# Minibinder variants against phosphoglycerate mutase GpmB

Target, phosphoglycerate mutase GpmB: MGTLYLVRHGQASFGAADYDNLSELGRRQSVRLGEYWRERGMKFDAVITGTLKRHRQTWEGIAKGLGLTRDDVLPWPGLNEYDSEAVIATIHEGKLEKPDSPEMYRHHFRLLREGLGAWMQGKTAPVGMPSYVDFLAGVTTALDHVRDKHHGAKVLVVSSGGPISTAVGHVLGTSAETTIELNLRIRNTSVTEFAFTPKRHMLVTYNTLPHLDGPAYEGWVTYA

Starting minibinder: MSDSLEERRDAARAVIRFLRRLARKAREAGKPKIFALDVLREQAGFIAAYSGFDQEDILAAILS

Backbone model:
């Protein structure tokens, strides 16, 4: 039986000119996850990432913490995040300002939840990104690749909340609404674990932060 | 334990098939934006670096 580790990228620098870079905390989170695994003798037989800069930078941090480099990291574009602005634009007219209050954050998440629901049901076609059927296929073909090619192996995947929640929802058979709830709770550098055989994946853990469990890491838990 | 070159190329072919399917569906639907040439060329570049396949050959396969 193999083990698949799905990691959400470290905290990103949203609102900056280069939105796809990790923040300094995001880099530190990623390094700390690698250090946590190194301390426990973790070794990965395969590494797969989405192709966004924050996915690659998260792997670079993990690799630094593990104390290694490798040249065989598989790029998988089907593990890239949806475009939240494009999703919201299908159900909301007008520009959303950067949220600066709990009320504005709640408004943004309400719109995102509504937009994701519409997209997942096939009611909308956000510009510049796939249909949900094709987004799901990008995730499920990565899962299939893991179980078909990496029998009994430990596989690391670095991705985003959308693909990770989609993987969990697909394996468990969750509704669109439940999948959205899972998506919105996934924390930066959280670890979601599946056991797998050639025939299926089985959820073991969801959205854990073992590398941040301690007083030294207070304030390191983030959702962006 | 690095994958052999042939193992990498098998994995790369799986990614290429996925992108080809998406690009074809987008063309058939008249929705070229996510599959614009420059986006697909960038993806082909990542796959080329991983597999050793030629980037333009990958792009041609995606668009076939």
């Amino acid at each position: 039986m193999g083990t698949l580790y799905l990691v959400r990228h470290g905290q990103a620098s949203f609102g900056a000119a280069d939105y796809d870079n990790l923040s300094e905390l995001g880099r530190r989170q990623s390094v700390r996850l690698g250090e946590y695994w190194r301390e426990r003798g973790m070794k990965f037989d395969a590494v797969i990432t989405g192709t966004l800069k924050r996915h690659r930078q998260t792997w670079e941090g993990i690799a630094k913490g593990l104390g290694l480099t490798r040249d065989d990291v598989l790029p998988w574009p089907g593990l890239n995040e949806y475009d939240s602005e494009a999703v919201i634009a299908t159900i909301h007219e007008g520009k959303l300002e950067k949220p600066d209050s709990p009320e504005m954050y709640r408004h943004h998440f309400r719109l995102l939840r509504e937009g994701l629901g519409a997209w997942m049901q096939g009611k909308t076609a956000p510009v510049g990104m796939p249909s949900y059927v094709d987004f799901l296929a990008g995730v499920t073909t990565a899962l299939d690749h893991v179980r078909d090619k990496h029998h009994g192996a430990k596989v690391l995947v670095v991705s985003s909340g959308g693909p990770i929640s989609t993987a969990v929802g697909h394996v468990l058979g969750t509704s669109a609404e439940t999948t959205i709830e899972l998506n919105l709770r996934i924390r930066n550098t959280s670890v979601t674990e599946f056991a797998f055989t050639p025939k299926r994946h089985m959820l073991v853990t969801y959205n854990t932060l073992p590398h941040l469990d301690g007083p030294a890491y207070e304030g390191w838990v983030t959702y962006a | 334990m690095s994958d052999s070159l042939e193992e990498r190329r098998d994995a790369a072919r799986a990614v290429i098939r996925f992108l080809r399917r998406l690009a074809r569906k987008a063309r058939e639907a008249g929705k070229p934006k996510i599959f614009a040439l420059d986006v697909l060329r960038e993806q082909a570049g990542f796959i080329a670096a991983y597999s050793g396949f030629d980037q333009e050959d990958i792009l041609a396969a995606i668009l076939s």

Nothing here was measured; all structures and outcomes were computed predictions.

## Round 1: K25->R

In the K25->R variant, predicted recognition of the target improved over the starting design. On the binder's first helix, both lysine and arginine lay against target D134 and formed a salt bridge with it. Arginine's broader charged group may have paired better with the carboxylate. Although binder D3 also came near the like-charged target D72, this variant became the baseline.

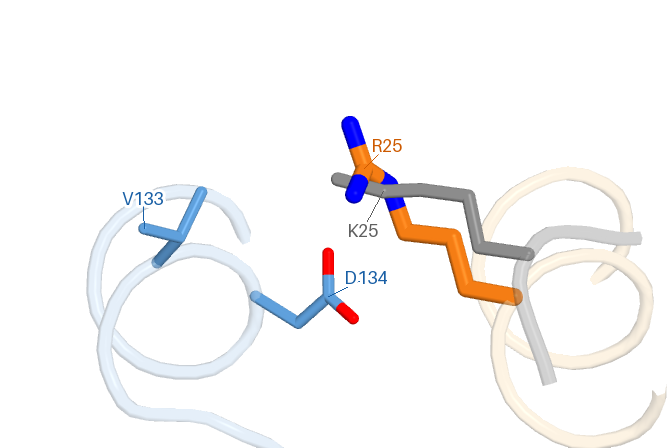
K25->R beside target V133 and D134, with the old side chain in gray, the new one in orange and target residues in blue. Each close-up shows one of several predicted models, with close polar atoms joined by dashes; some don't hold up in repeat predictions, and the text doesn't count them.

## Round 2: A11->N + F35->Y

The A11->N + F35->Y variant was predicted to bind better than the baseline. On helix 1, N11 kept alanine's contact with target L74 and also hydrogen-bonded to target H145. In the binder's loop, F35 had no steady partner, and Y35 only grazed target P130.

Elsewhere, binder S2 gained a hydrogen bond to target D71, binder D10 a salt bridge to target K149, and binder V15 contact with target L74, while some packing near target G128 and P130 was lost. N11 seemed the likelier contributor, but neither replacement was tested alone. Both were carried forward.

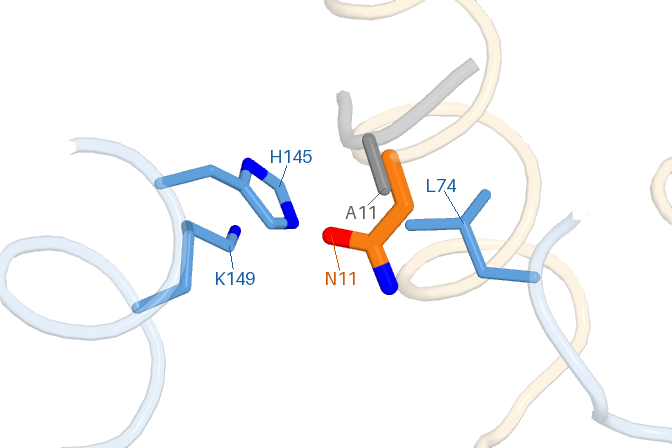
A11->N with target L74, H145 and K149.

## Round 3: R8->K + F18->K + L19->Y

For R8->K + F18->K + L19->Y, predicted affinity was far lower than the baseline's, and the variant could not be placed reliably. Along helix 1, R8 had formed a salt bridge with target D71, F18 had covered target G78 and G138, and L19 had met target P77. Glycines expose backbone on which a ring can rest, so a charged lysine may have suited that patch poorly. The baseline stayed.

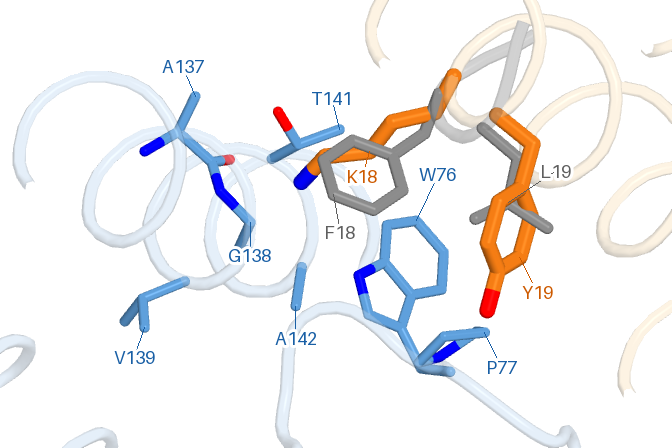
F18->K + L19->Y, laid onto the baseline's pose, near target W76, P77, G138 and T141.

## Round 4: M1->N + R25->N

This round examined M1->N + R25->N, which greatly diminished predicted binding. The binder's terminal M1 had rested on target K43 and D45, with a backbone hydrogen bond to target R70; N1 only brushed that region. Binder N25 hydrogen-bonded to target D134 but could not supply a salt bridge. The binder shifted, also losing the links from its S2 and D10 to target D71 and K149. Either replacement could have been responsible, and neither was kept.

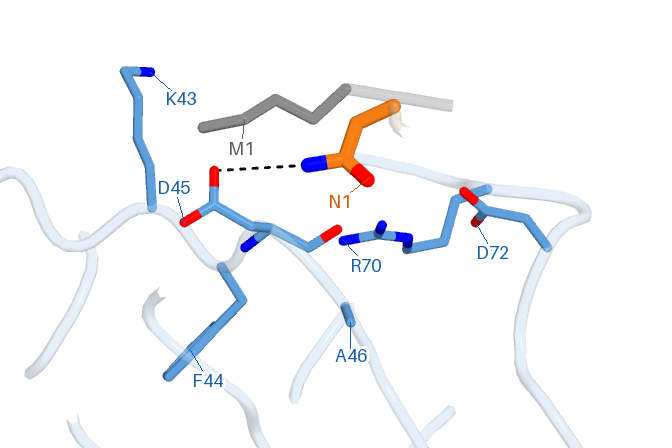
M1->N near target K43, D45, R70 and D72.

## Round 5: M1->Y + L19->F + Y50->R

For M1->Y + L19->F + Y50->R, the computed strength of binding shrank sharply, and no dependable arrangement emerged. On helix 2, Y50 had lain across target D72, V73, L74 and P75, a mostly nonpolar stretch that plausibly suited a ring better than arginine. The new rings at binder positions 1 and 19 may also have fitted poorly. All three were dropped.

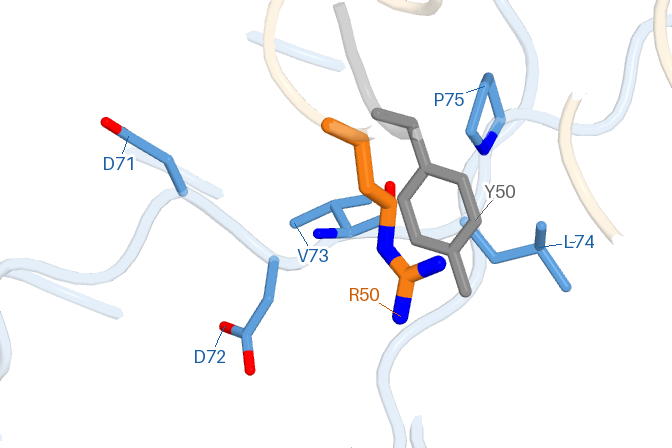
Y50->R beside the target stretch from D71 to P75.

## Round 6: R8->M + V15->L + F46->L

In the R8->M + V15->L + F46->L variant, predicted recognition was far poorer than in the baseline. Its own contacts were uncertain, but the old ones suggested several costs. M8 lacked the charge that had paired with target D71, L15 added bulk against target L74, W76 and P77, and L46 removed a helix 2 ring from target T51, R56 and P75. The baseline was unchanged.

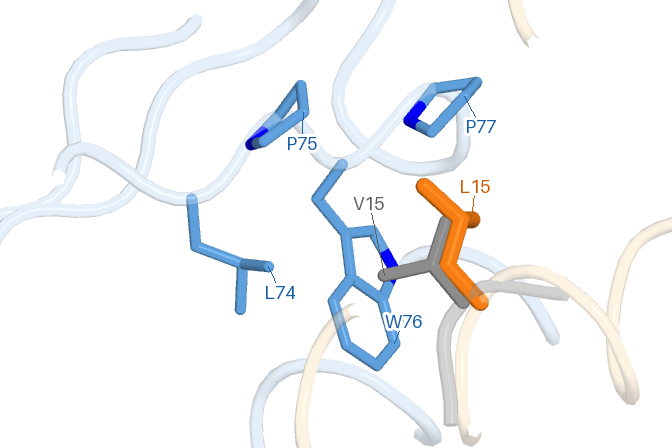
V15->L, laid onto the baseline's pose, with target L74, P75, W76 and P77.

## Round 7: S2->T + L22->M + I34->V

The S2->T + L22->M + I34->V variant was expected to bind better than the baseline. Near the binder's N-terminus, T2 gave up serine's hydrogen bond to target D71 and only skimmed target D72. M22 on helix 1 still met target D134, and V34 in the loop still lay on target G128, M129 and P130. These contacts did not explain the gain. All three replacements entered the baseline.

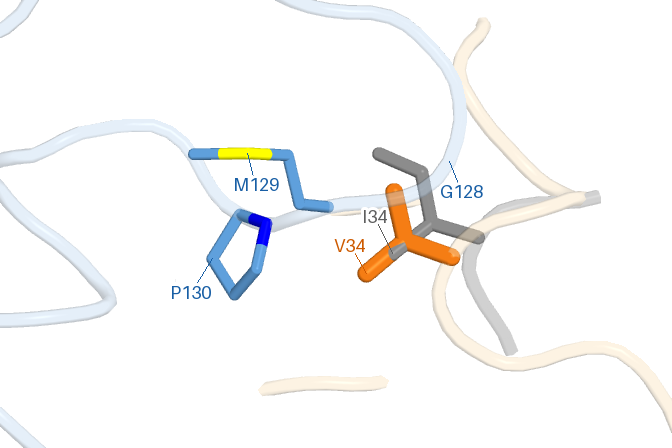
I34->V against target G128, M129 and P130.

## Round 8: T2->R

For T2->R, predicted affinity was similar to the baseline's. Arginine formed a salt bridge with target D71, where threonine had made almost no contact. At a presumably mobile chain end, the cost of ordering a long side chain and displacing water may have cancelled the attraction. T2 was retained.

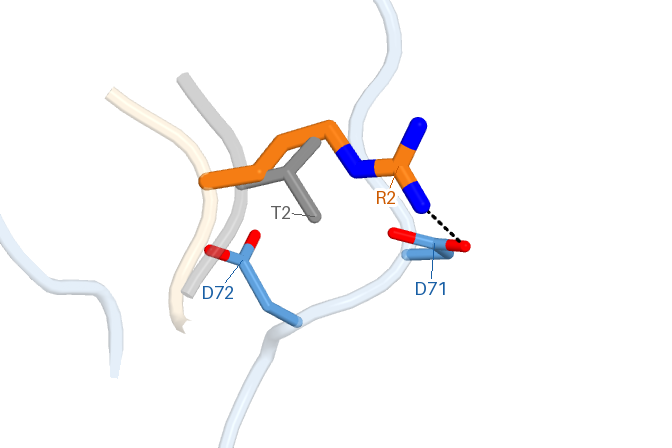
T2->R near target D71 and D72.

## Round 9: N11->L + F18->N + F46->Y

Here N11->L + F18->N + F46->Y was examined, and modelled binding was greatly diminished. Binder L11 still touched target L74 and H145 but lost the hydrogen bond. Binder N18 met target P77 instead of G78, G138 and T141, while binder Y46 kept target R56 but left T51 and P75. The binder shifted, and new contacts at target V127 and G128 apparently could not compensate. Nothing was carried forward.

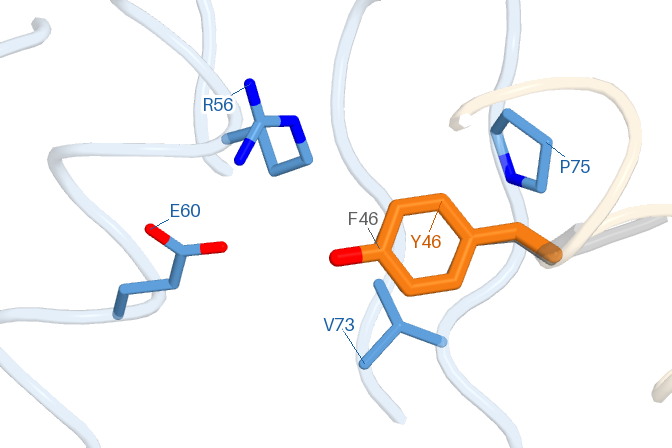
F46->Y, with the old binder laid onto the new pose, near target R56, E60, V73 and P75.

## Round 10: R21->S

For R21->S, the predicted strength of binding stayed about the same. R21 on helix 1 had hydrogen-bonded to target T141, whereas the shorter serine found no lasting partner. That bond therefore seemed to contribute little. The baseline kept R21.

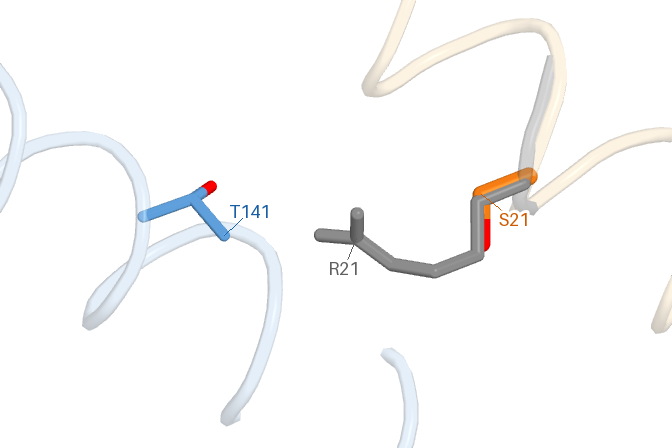
R21->S beside target T141.

## Round 11: R8->F + L19->I

In the R8->F + L19->I variant, predicted recognition was far poorer, with no trustworthy placement. In this baseline, binder R8 contacted only target D72, an acidic neighbor unlikely to favor phenylalanine. Isoleucine branches closer to the backbone than leucine and may have disturbed the fit against target P77. Both replacements were set aside.

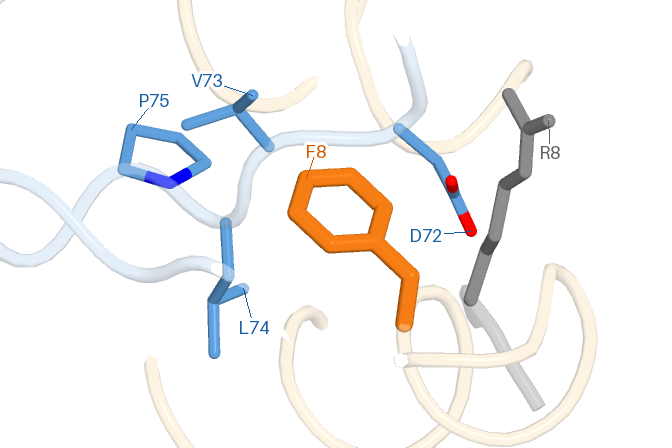
R8->F, laid onto the baseline's pose, with target D72, V73, L74 and P75.

## Round 12: A14->H

The A14->H variant was predicted to bind worse than the baseline. On helix 1, histidine kept alanine's contact with target W76, reached target T141 and hydrogen-bonded to target H145. However, binder N11 lost its own bond to that histidine. The larger side chain may thus have displaced a better interaction, and A14 stayed.

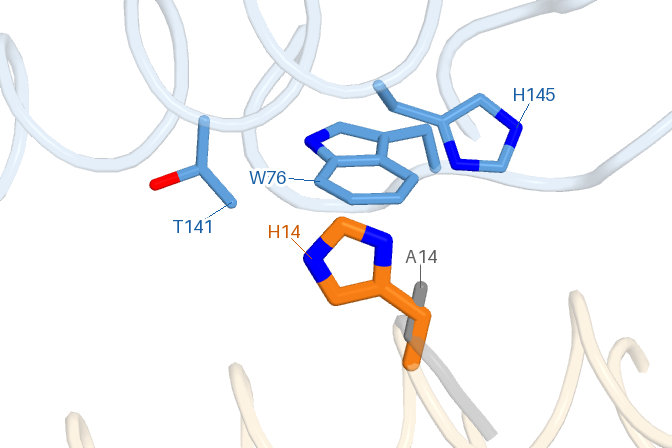
A14->H among target W76, T141 and H145.

## Round 13: T2->K + V15->F + F18->Y

For T2->K + V15->F + F18->Y, computed affinity was far lower, and the binding geometry was unresolved. Binder position 2 had tolerated arginine, so suspicion fell on the helix replacements. F15 may have crowded target L74, W76 and P77, and the hydroxyl of Y18 may have lacked room near target G78 and G138. The baseline stood.

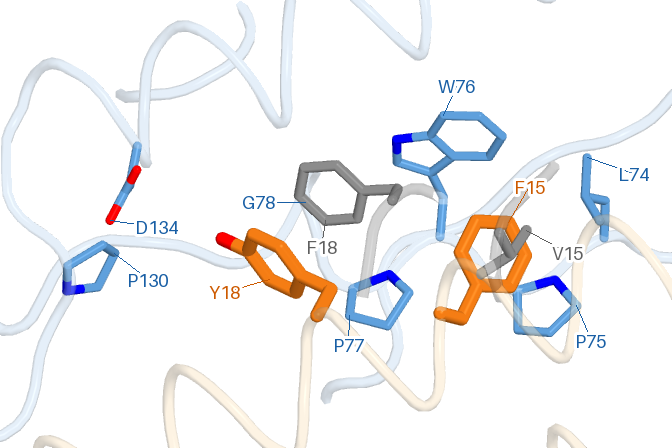
V15->F + F18->Y with target L74 through G78, P130 and D134.

## Round 14: T2->N + D10->E + N11->Y

This round tested T2->N + D10->E + N11->Y, which sharply diminished predicted binding and gave no reliable complex. Binder T2 had little contact to lose, and E10 preserved the charge that had paired with target K149, though on a longer side chain. A bulky Y11 against target L74 and H145 was a plausible but unproven cause. None was kept.

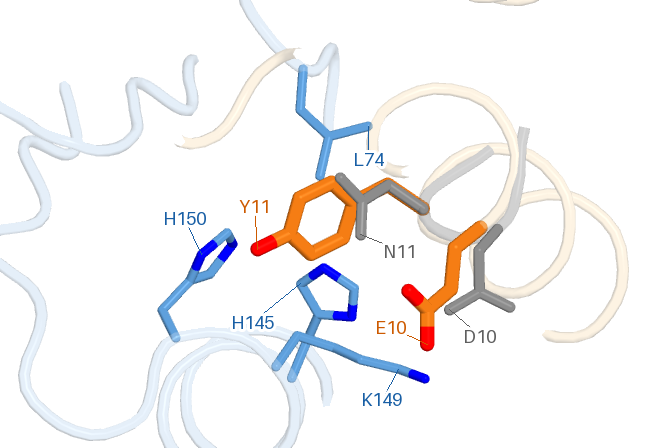
D10->E + N11->Y, laid onto the baseline's pose, with target L74, H145, K149 and H150.

## Round 15: D3->K + R8->F

For D3->K + R8->F, the expected strength of binding shrank greatly, leaving the binder's position uncertain. In the N-terminal loop, lysine might have relieved the repulsion between binder D3 and target D72. R8->F had also appeared in round 11, which made it the likelier culprit without isolating it. The baseline remained.

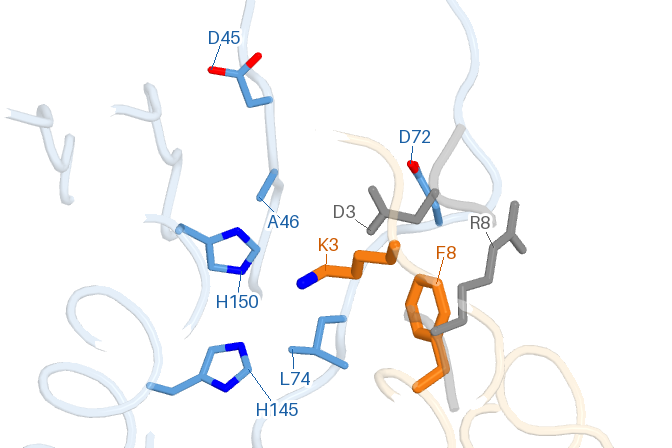
D3->K + R8->F with target D45, D72, L74 and H145.

## Round 16: D3->H + D10->Y

In the D3->H + D10->Y variant, predicted recognition roughly equalled the baseline's. Binder H3 removed the like-charge pairing, rested on target A46 and D72, and made backbone-mediated hydrogen bonds with target D45 and D72. Binder Y10 still touched target K149 but gave up the salt bridge. A gain may have offset a loss, or both may have mattered little. Neither was adopted.

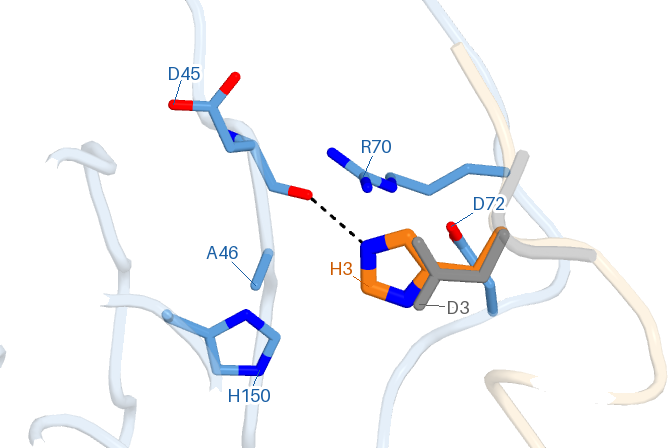
D3->H near target D45, A46, R70 and D72.

## Round 17: A14->G + L19->F

The A14->G + L19->F variant was predicted to bind far worse and had no well-defined placement. Glycine removed the methyl group that had touched target W76 and may have loosened helix 1, while phenylalanine may have been too large beside target P77. Both were discarded.

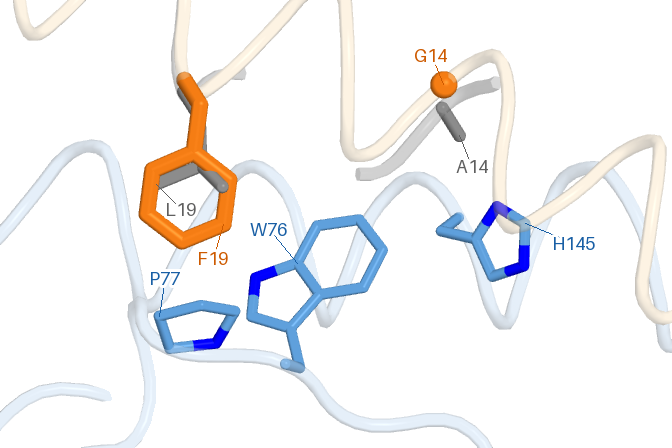
A14->G + L19->F, laid onto the baseline's pose, with target W76, P77 and H145.

## The resulting design

The best design was the round 7 baseline, carrying S2->T + A11->N + L22->M + K25->R + I34->V + F35->Y. It was predicted to bind far better than the start, with a confidently modelled interface.

Final sequence: MTDSLEERRDNARAVIRFLRRMARRAREAGKPKVYALDVLREQAGFIAAYSGFDQEDILAAILS

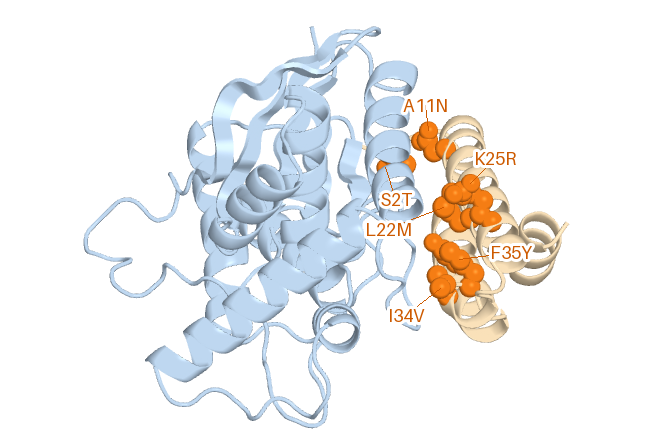
The whole final complex, with the target in pale blue, the binder in pale orange and side chains that differ from the start as orange spheres.

## What the predictions favored

The predictions favored close nonpolar packing around target L74 through G78. On the binder, this meant a small A14, compact V15, aromatic F18 and aliphatic L19 on helix 1, with the rings of F46 and Y50 on helix 2. Every variant altering binder position 8, 15, 18, 19, 46 or 50 fared far worse, although always with several replacements at once, so individual requirements remained inferences.

Around that core, the clearest preference was for arginine over lysine at binder position 25, facing target D134. The favored binder also placed R8 by target D72, a compact hydrogen-bonding N11 by target H145, and a nonpolar V34 on the target's G128 to P130 loop. Binder Q43 hydrogen-bonded to target T51 but was never varied.

The predictions argued against enlarging binder position 14 and, less directly, against adding bulk at 11, 15 or 19, putting charges in place of the interface rings, or giving up R8. Binder positions 2 and 21, and perhaps 3 and 10, were more permissive: adding or removing a polar contact there left predicted binding about the same.